Side-chain replacements in a nanobody against a Gemmobacter HdeA/HdeB family protein

A lone tryptophan is the only aromatic residue in a largely helical site on the target, an HdeA/HdeB family protein from Gemmobacter. The binder is a nanobody. All structures and outcomes described here are computed predictions, untested by experiment.

Target sequence: MRQILRATATLAAILLSVGPAAAAPSGAEICKKMIREGRANGMDQRKCLCAHRLAEATLDDDITALLFDSWYRGVNNMSAIERLPNQSRVKKQIATMALTLETRCK

Starting nanobody: QVQLQESGGGLVQAGGSLRLSCAASGSTSSIIAMGWYRQAPGKEREFVAAIGNFGPILYRDSVKGRFTISRDNAKNTVYLQMNSLKPEDTAVYYCAAEVWGVYGTEKYWGQGTQVTVSS

Predicted starting complex, target first:
């Protein structure tokens, strides 16, 4: 479903057209888009879904929100991740995922 | 772009000890884990130990209790203390760094350092 925000001369119409945030894309949608756009680094759909599930299992939601946005849109959210609170938590969770990914998502 | 420089390999008698070092340079802020692999002649490269940022550590079962991995974050250097060395530990030891990219991890390798354990 496409939500289009339009700049109009009528401020009330602009305010009334602000809808709820779109739902986050699924792991399947993220992986399909990454593979289609050549950002999956050689992963096929199965390996990418494994990585997505592992990220959900090992990373807190604030981290996955930024990581999956990077995967989906192809943007670099590393600066935003580095500004998240409690950086020892963030770095420990990312390291845990990276070490586990190598053995669990072959 | 990460460069890894190993040191500390050599010849040692069985039961002896060696300490390997691996210094990382370049774009080191993106390193999330560092570790060691080894390759004996005629065998596949195999995992030995790794240490992640802020503490997760993993060992190959055959080296637990004999090898200790540690990290000096200020120097971007990891160490492998190898005690109670056995002839089957003879191999080229490679440092590896896991680097966080936009879409996942990439691995960088050092050139390797020879460890030879004589009986």
């Amino acid at each position: 479903m496409r939500q289009i925000l339009r700049a109009t001369a009528t401020l009330a119409a602009i305010l009334l057209s602000v809808g709820p945030a779109a739902a986050a894309p699924s792991g399947a949608e993220i992986c399909k888009k990454m593979i289609r756009e050549g950002r999956a680094n050689g992963m096929d759909q199965r390996k990418c879904l494994c990585a997505h599930r592992l990220a959900e299992a090992t990373l807190d939601d604030d981290i996955t929100a930024l990581l999956f946005d990077s995967w989906y849109r192809g943007v670099n959210n590393m600066s935003a991740i580095e500004r998240l609170p409690n950086q020892s938590r963030v770095k420990k969770q990312i390291a845990t995922m990276a070490l586990t990914l190598e053995t669990r998502c072959k | 772009q990460v460069q890894l420089q190993e040191s500390g390999g050599g010849l040692v008698q069985a039961g002896g000890s060696l300490r390997l070092s691996c210094a990382a340079s370049g774009s080191t802020s993106s390193i999330i884990a560092m570790g060691w692999y080894r390759q004996a002649p005629g065998k596949e490269r195999e995992f030995v130990a790794a240490i992640g940022n802020f503490g997760p550590i993993l060992y190959r079962d055959s080296v637990k209790g004999r090898f200790t991995i540690s990290r000096d974050n200020a120097k971007n250097t990891v160490y492998l203390q190898m005690n109670s060395l056995k002839p089957e530990d003879t191999a080229v030891y490679y440092c590896a760094a896991e680097v966080w990219g936009v879409y996942g991890t990439e691995k960088y390798w050092g050139q390797g350092t020879q460890v030879t354990v004589s009986s």

Residues are numbered sequentially along each chain, not by an antibody scheme. Each variant is made from the best design so far, called the parent, and compared with it.

Does the K107H variant lose affinity for the target?

Result: Yes, predicted affinity falls. A long, positive lysine in CDR3 becomes a shorter, mostly neutral histidine. Neither design can be placed reliably on the target, so contacts cannot explain the loss.

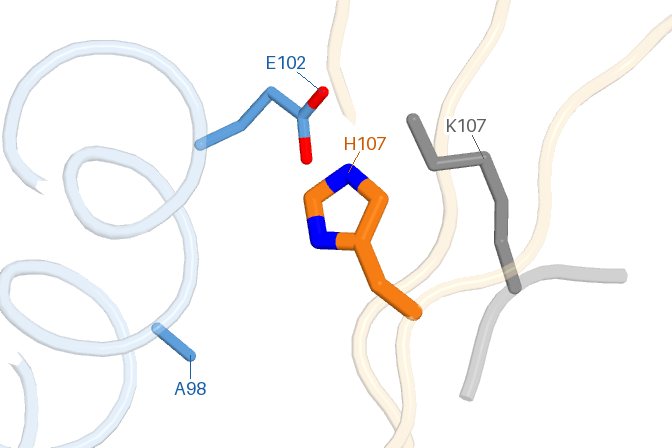
K107H is shown with target Ala98 and Glu102, with the old side chain in gray, the new one in orange and target residues in blue. Dashes in these pictures mark polar contacts in a single prediction; the text counts only contacts that most of the models share.

Which direction does binding move with Y103Q?

Result: Downward, in the prediction. CDR3 trades an aromatic ring for a flexible, polar amide. The ring may matter, although there is no dependable structure to show how.

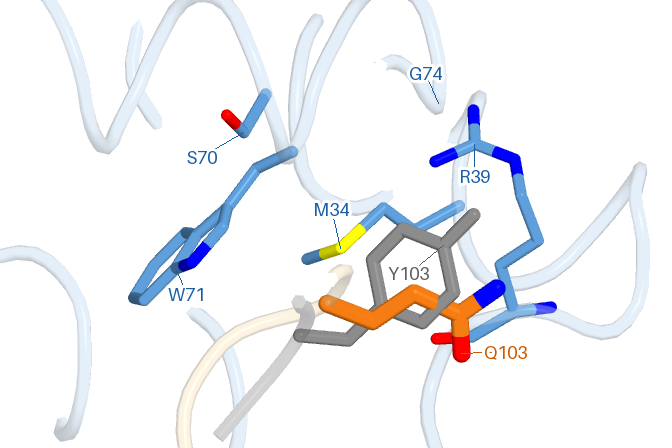
Y103Q is shown with target Arg39, Ser70, Trp71 and Gly74.

Do I32F and P56M together strengthen binding to the target?

Result: No, modelled binding gets weaker. CDR1 gains a bulky ring, while CDR2 exchanges rigid proline for flexible methionine. The binding geometry remains uncertain, and neither replacement can be blamed alone.

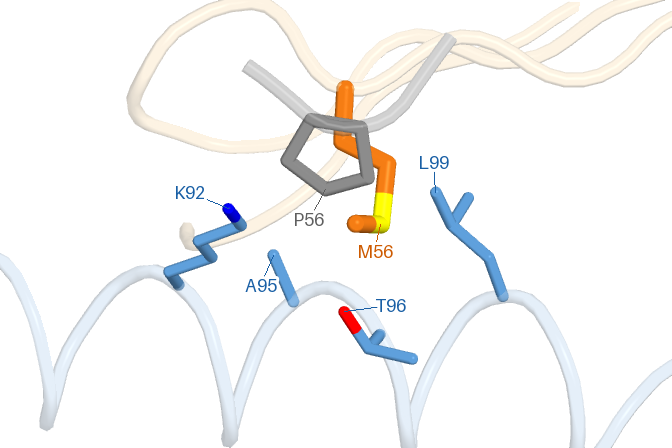
P56M is shown with target Lys92, Ala95, Thr96 and Leu99.

What is the expected binding outcome of Y103E relative to the parent?

Result: Likely impaired. Like glutamine, negatively charged glutamate is a poor substitute for this CDR3 tyrosine. There are still no trustworthy contacts to interpret, and the starting design remains the parent.

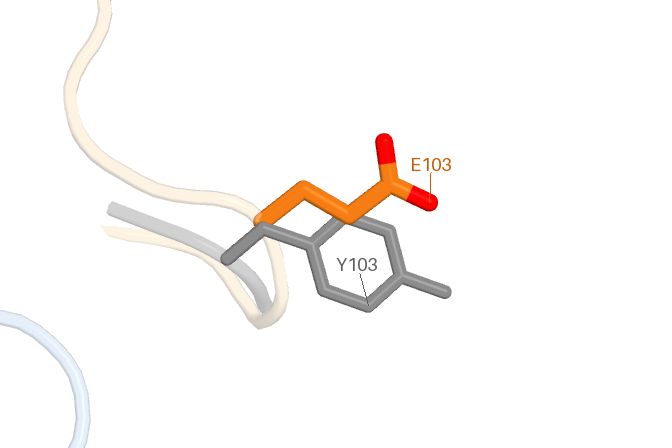
Y103E is shown with the old binder laid onto the new pose and no target residue near enough to draw.

Is binding to the target preserved in the E98I variant?

Result: Preserved and improved, by prediction. The nanobody now takes a defined position, with CDR3 Ile98 lightly touching target Ala98, Leu99 and Glu102. The old glutamate may have been repelled by target Glu102, whereas isoleucine is uncharged and suits the nonpolar neighbours. E98I is carried forward.

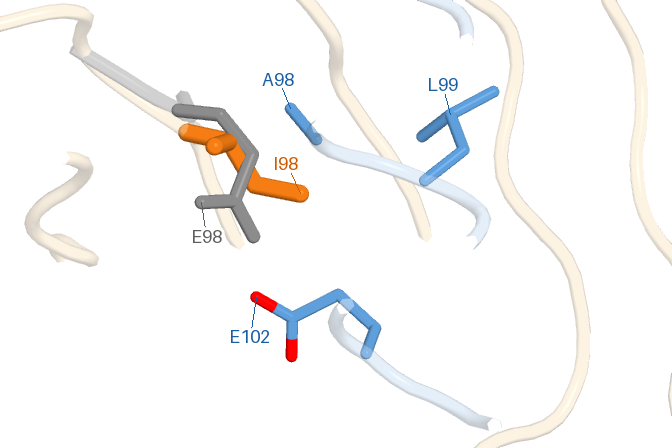
E98I is shown with target Ala98, Leu99 and Glu102.

Is the Y103H variant a poorer binder than the parent?

Result: Yes, it is predicted to be poorer. The parent's Tyr103 rests against target Arg39, Ser70 and Gly74, with hydrogen bonds from its own backbone to target Trp71 and to the backbone of target Gly74 as well. With histidine, the placement becomes uncertain. A smaller, more polar ring probably covers this patch less well.

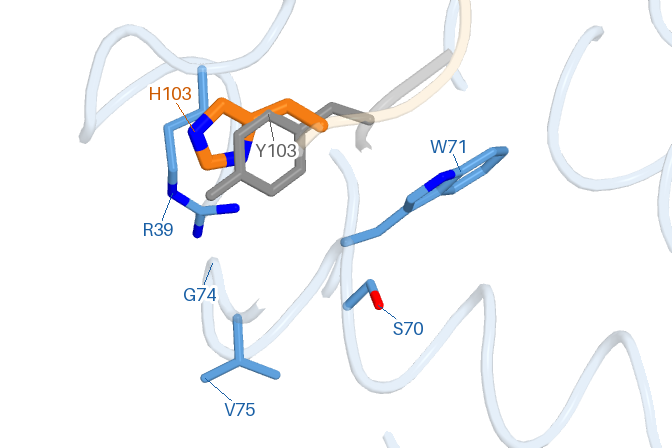
Y103H is shown with target Arg39, Ser70, Trp71 and Gly74.

Does the I57M variant lose affinity for the target?

Result: Yes, computed affinity drops. Neither side chain at this CDR2 position keeps a stable contact with the target. However, binder Pro56 loses target Ala95 and Thr96, and binder Thr105 loses target Ala98. This suggests an indirect effect on how the loops sit.

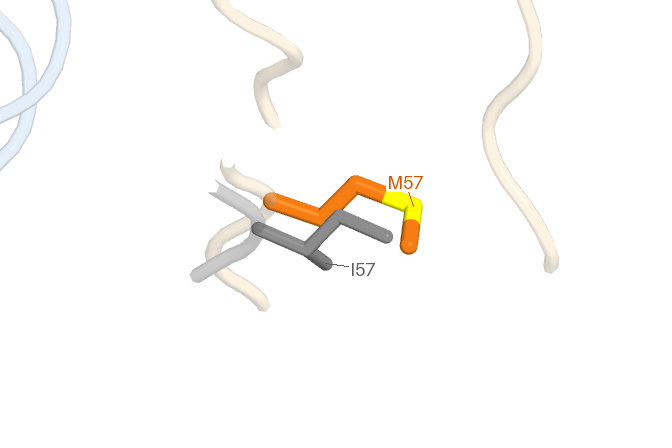
I57M is shown with no target residue near enough to draw.

Which direction does binding move with P56E and L58K together?

Result: Upward, in the prediction. In CDR2, Glu56 keeps proline's contact with target Leu99 but gives up Ala95 and Thr96. Lys58 keeps leucine's contact with target Leu99 and also reaches Thr103. Framework Phe47 gains target Glu102, while binder Ile32 and Lys107 lose target Ile94 and Glu102, respectively. Long side chains with charged tips may suit this mix of leucine and threonine, though their contributions cannot be separated. Both replacements are carried forward.

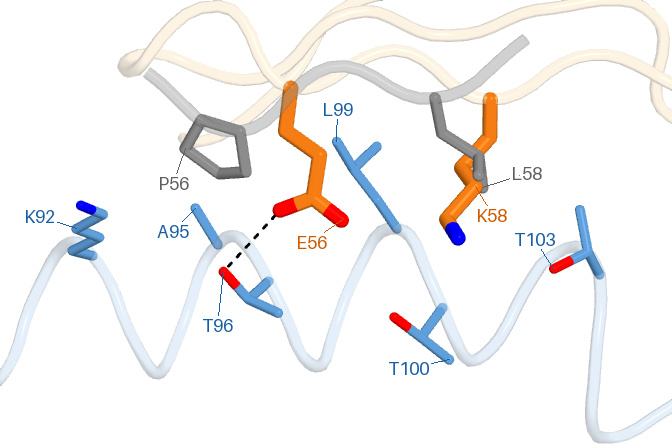
P56E and L58K are shown with target Ala95, Thr96, Leu99 and Thr103.

Does V102L strengthen binding to the target?

Result: No, predicted binding gets much weaker. CDR3 Val102 lies against target Asn76. Leucine also reaches target Ser70 and Met78 and makes a backbone hydrogen bond to Trp71. But binder Tyr103 loses its own bond to Trp71, and binder Glu56 and Lys58 lose target Leu99 and Thr103, respectively. The longer side chain seems to gain local contacts by unsettling the wider interface.

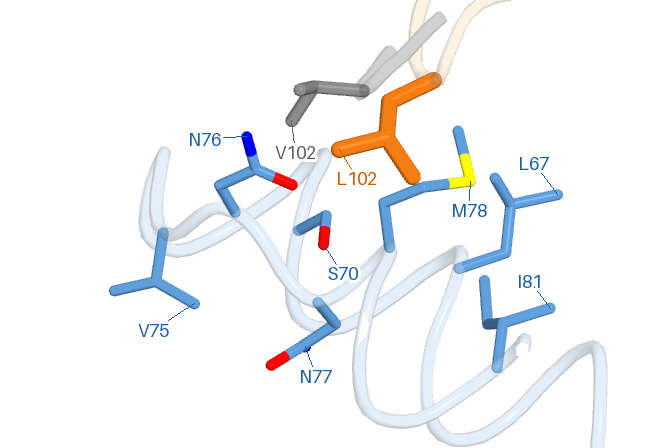
V102L is shown with target Ser70, Asn76 and Met78.

What is the expected binding outcome of A50M with K58F, relative to the parent?

Result: Likely impaired, and severely. In CDR2, Met50 presses against target Leu99, which alanine only grazes. Phe58 keeps target Thr103 but loses Leu99, and framework Phe47 loses target Glu102. The combined bulk may crowd this face of the helix.

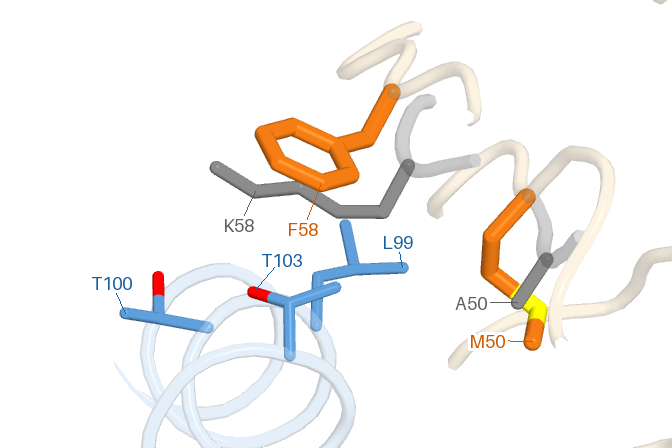
A50M and K58F are shown with target Leu99, Thr100 and Thr103.

Is binding to the target preserved in the F54Y variant?

Result: Yes, modelled binding is essentially preserved. Either CDR2 ring lies against target Lys91 and Lys92, although binder Glu56 loses target Leu99 in the variant. The added hydroxyl brings no evident benefit, and the parent keeps Phe54.

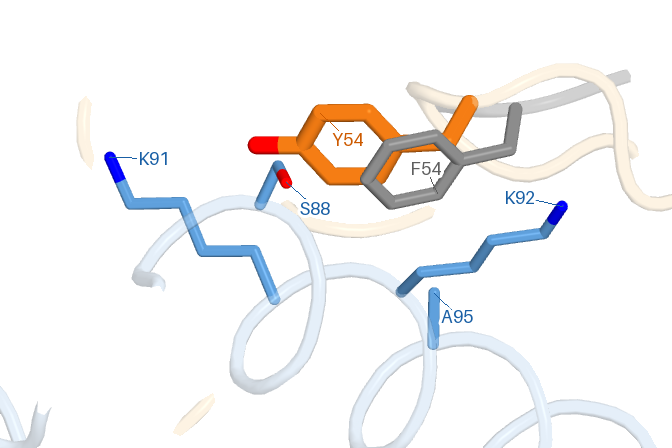
F54Y is shown with target Ser88, Lys91, Lys92 and Ala95.

Is the variant with A33Y, F54L and I98L a poorer binder than the parent?

Result: Yes, it is predicted to be far poorer. In the parent, Ala33 touches target Leu99, Phe54 meets target Lys91 and Lys92, and Ile98 meets target Glu102. The variant has no reliable placement. Added bulk in CDR1, the lost ring in CDR2 or altered branching in CDR3 could each contribute.

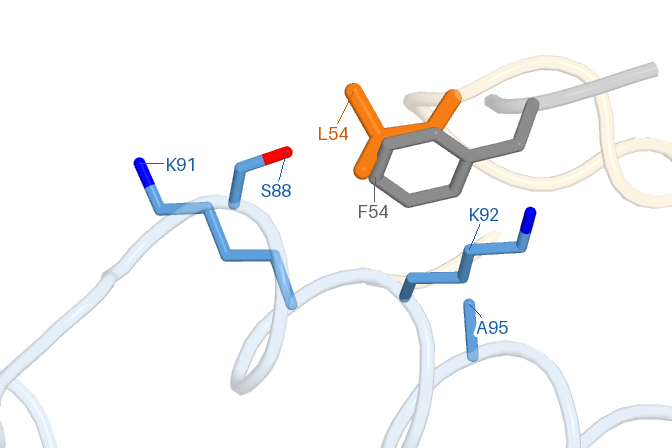
F54L is shown with target Ser88, Lys91, Lys92 and Ala95.

Does the E56L variant lose affinity for the target?

Result: No, predicted affinity is preserved. Leucine keeps the contact with target Leu99 and adds Thr96, while binder Trp100 gains target Met97. Negative charge therefore seems dispensable here, but the extra contacts bring no clear advantage. The parent keeps Glu56.

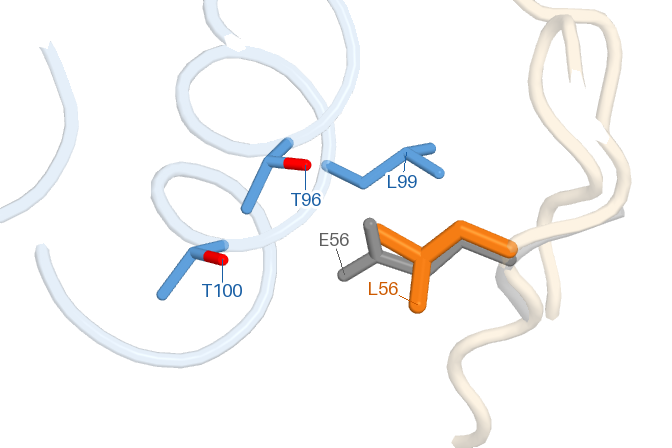
E56L is shown with target Thr96, Leu99 and Thr100.

Which direction does binding move with A50I, G52F and I98R together?

Result: Sharply downward, in the prediction. Binder Arg98 forms a salt bridge with target Glu102, where isoleucine simply packs. Phe52 rests on target Leu99, which glycine only brushes, and binder Trp100 gains target Ile81. However, binder positions 33 and 50 lose touch with target Leu99, and Phe47 loses target Glu102 and Thr103. The larger residues may hold the helix away, at a cost the salt bridge cannot repay.

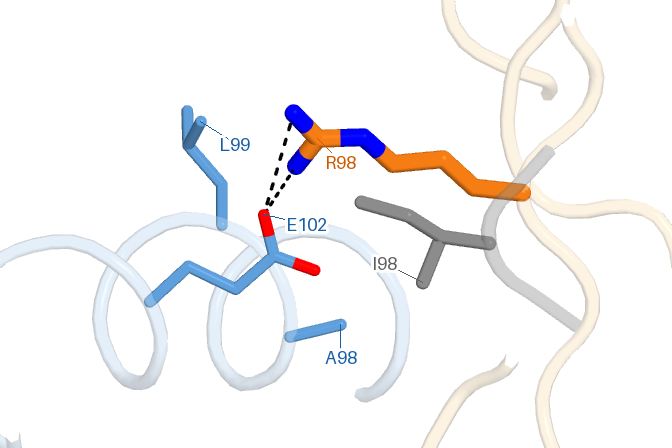
I98R is shown with target Ala98, Leu99 and Glu102.

Does I32V strengthen binding to the target?

Result: Yes, it strengthens modelled binding. Shortening this CDR1 side chain shifts its contact from target Ala98 to Ala95. Binder Trp100 gains target Met97, though binder Lys107 comes near the similarly charged target Lys106. The smaller valine may let the helix settle better against the loops. I32V is carried forward.

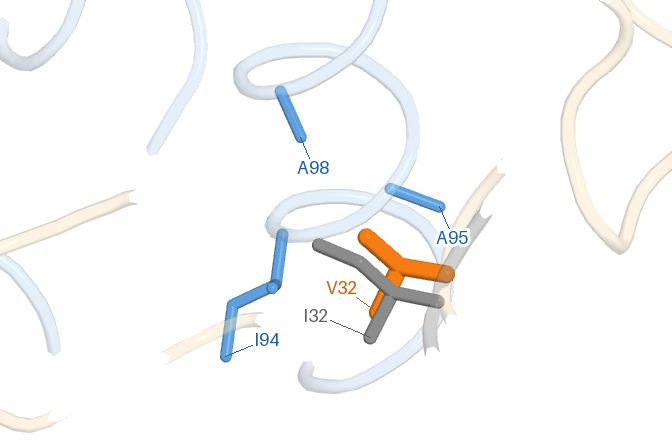
I32V is shown with target Ile94, Ala95 and Ala98.

What is the expected binding outcome of I57W relative to the parent?

Result: Likely comparable. Isoleucine makes no lasting target contact, and even tryptophan only skims target Leu99. This CDR2 position appears to lie at the margin of the interface, and the parent keeps Ile57.

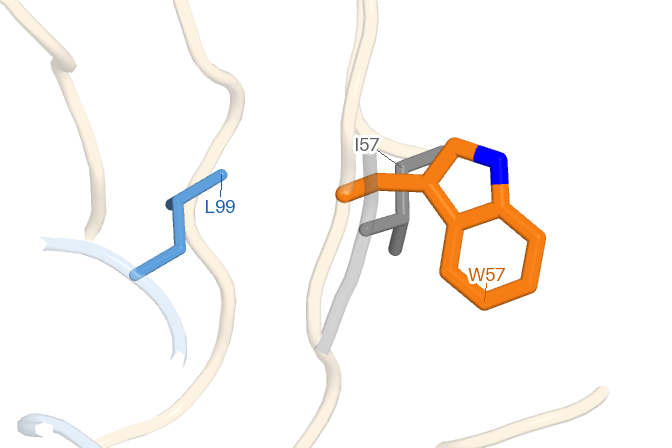
I57W is shown with target Leu99.

Is binding to the target preserved in the F54W variant?

Result: No, predicted binding is reduced. Tryptophan keeps target Lys91 but exchanges Lys92 for Ala95. Since tyrosine is tolerated here, a single six-membered ring may fit along the lysines better than a broad double ring.

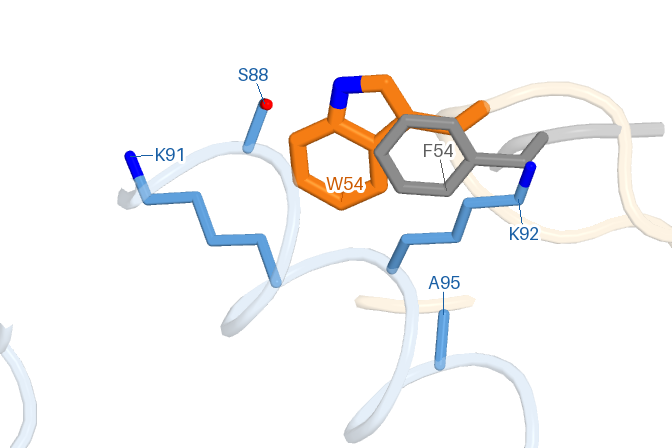
F54W is shown with target Ser88, Lys91, Lys92 and Ala95.

Is the variant with I51L, I57L and I98P a poorer binder than the parent?

Result: Yes, it is expected to be much poorer. The parent's Ile51 only grazes target Leu99, Ile57 has no stable contact, and Ile98 rests on target Glu102. The variant cannot be positioned with confidence. Proline may distort the base of CDR3, but the accompanying leucines could also contribute.

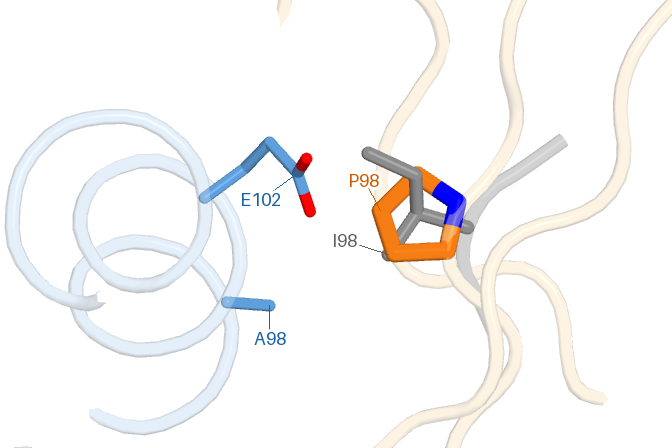
I98P is shown with target Ala98 and Glu102.

Does the variant with G52N, G101I and Y103F lose affinity for the target?

Result: No, it gains predicted affinity. Where glycine only brushes target Leu99, CDR2 Asn52 lies against Ala95 and Leu99 and hydrogen-bonds to the Ala95 backbone. CDR3 Ile101, like the glycine before it, scarcely reaches target Met78. Phe103 loses tyrosine's hydrogen bonds but keeps target Arg39, Ser70 and Gly74 and packs against Trp71. Binder Val102 now meets target Ser70 and makes the backbone hydrogen bond to Trp71, while binder Glu56 moves from target Leu99 to Thr96. Asn52 is a plausible source of the gain, but no variant isolates it. All three replacements are kept.

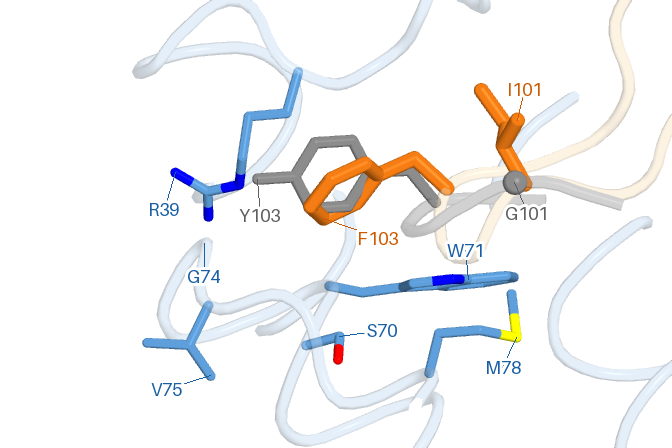
Y103F and G101I are shown with target Arg39, Ser70, Trp71, Gly74 and Met78.

This last variant is the best overall and is predicted to bind far better than the start. It carries I32V, G52N, P56E, L58K, E98I, G101I and Y103F.

Final nanobody: QVQLQESGGGLVQAGGSLRLSCAASGSTSSIVAMGWYRQAPGKEREFVAAINNFGEIKYRDSVKGRFTISRDNAKNTVYLQMNSLKPEDTAVYYCAAIVWIVFGTEKYWGQGTQVTVSS

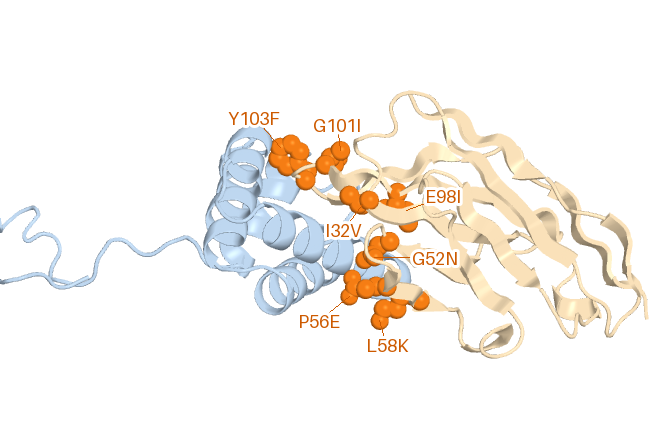
The final complex is shown with the target in pale blue, the binder in pale orange and the side chains that differ from the start as orange spheres.

The predictions favor a binder that fits closely along the target helix from Lys91 to Thr103. Around target Glu102, they favor uncharged Ile98 over glutamate, with framework Tyr37 supplying a hydrogen bond, Phe47 packing alongside and Lys107 forming a salt bridge. In CDR2, they favor a single aromatic ring at position 54 against target Lys91 and Lys92. The best design also places compact, polar Asn52 at target Ala95, Glu56 at target Thr96 and long, flexible Lys58 across target Leu99 and Thr103, although these arrive only in combinations. In CDR1, valine is preferred to isoleucine at position 32.

On the neighbouring patch, the predictions favor a hydrophobic CDR3. Binder Trp100 sits among target Leu67, Met78, Ile94 and Met97, short Val102 offers its backbone to target Trp71, and a six-membered aromatic ring at position 103 covers target Arg39, Ser70 and Gly74.

They disfavor glutamine, glutamate or histidine at binder position 103, leucine at 102, tryptophan at 54, methionine at 57 and histidine at 107. Combinations that add bulk at binder positions 33 or 50, beside target Leu99, or that replace Ile98 also fare badly. An added local contact is best avoided when it costs the fit of the rest of the interface.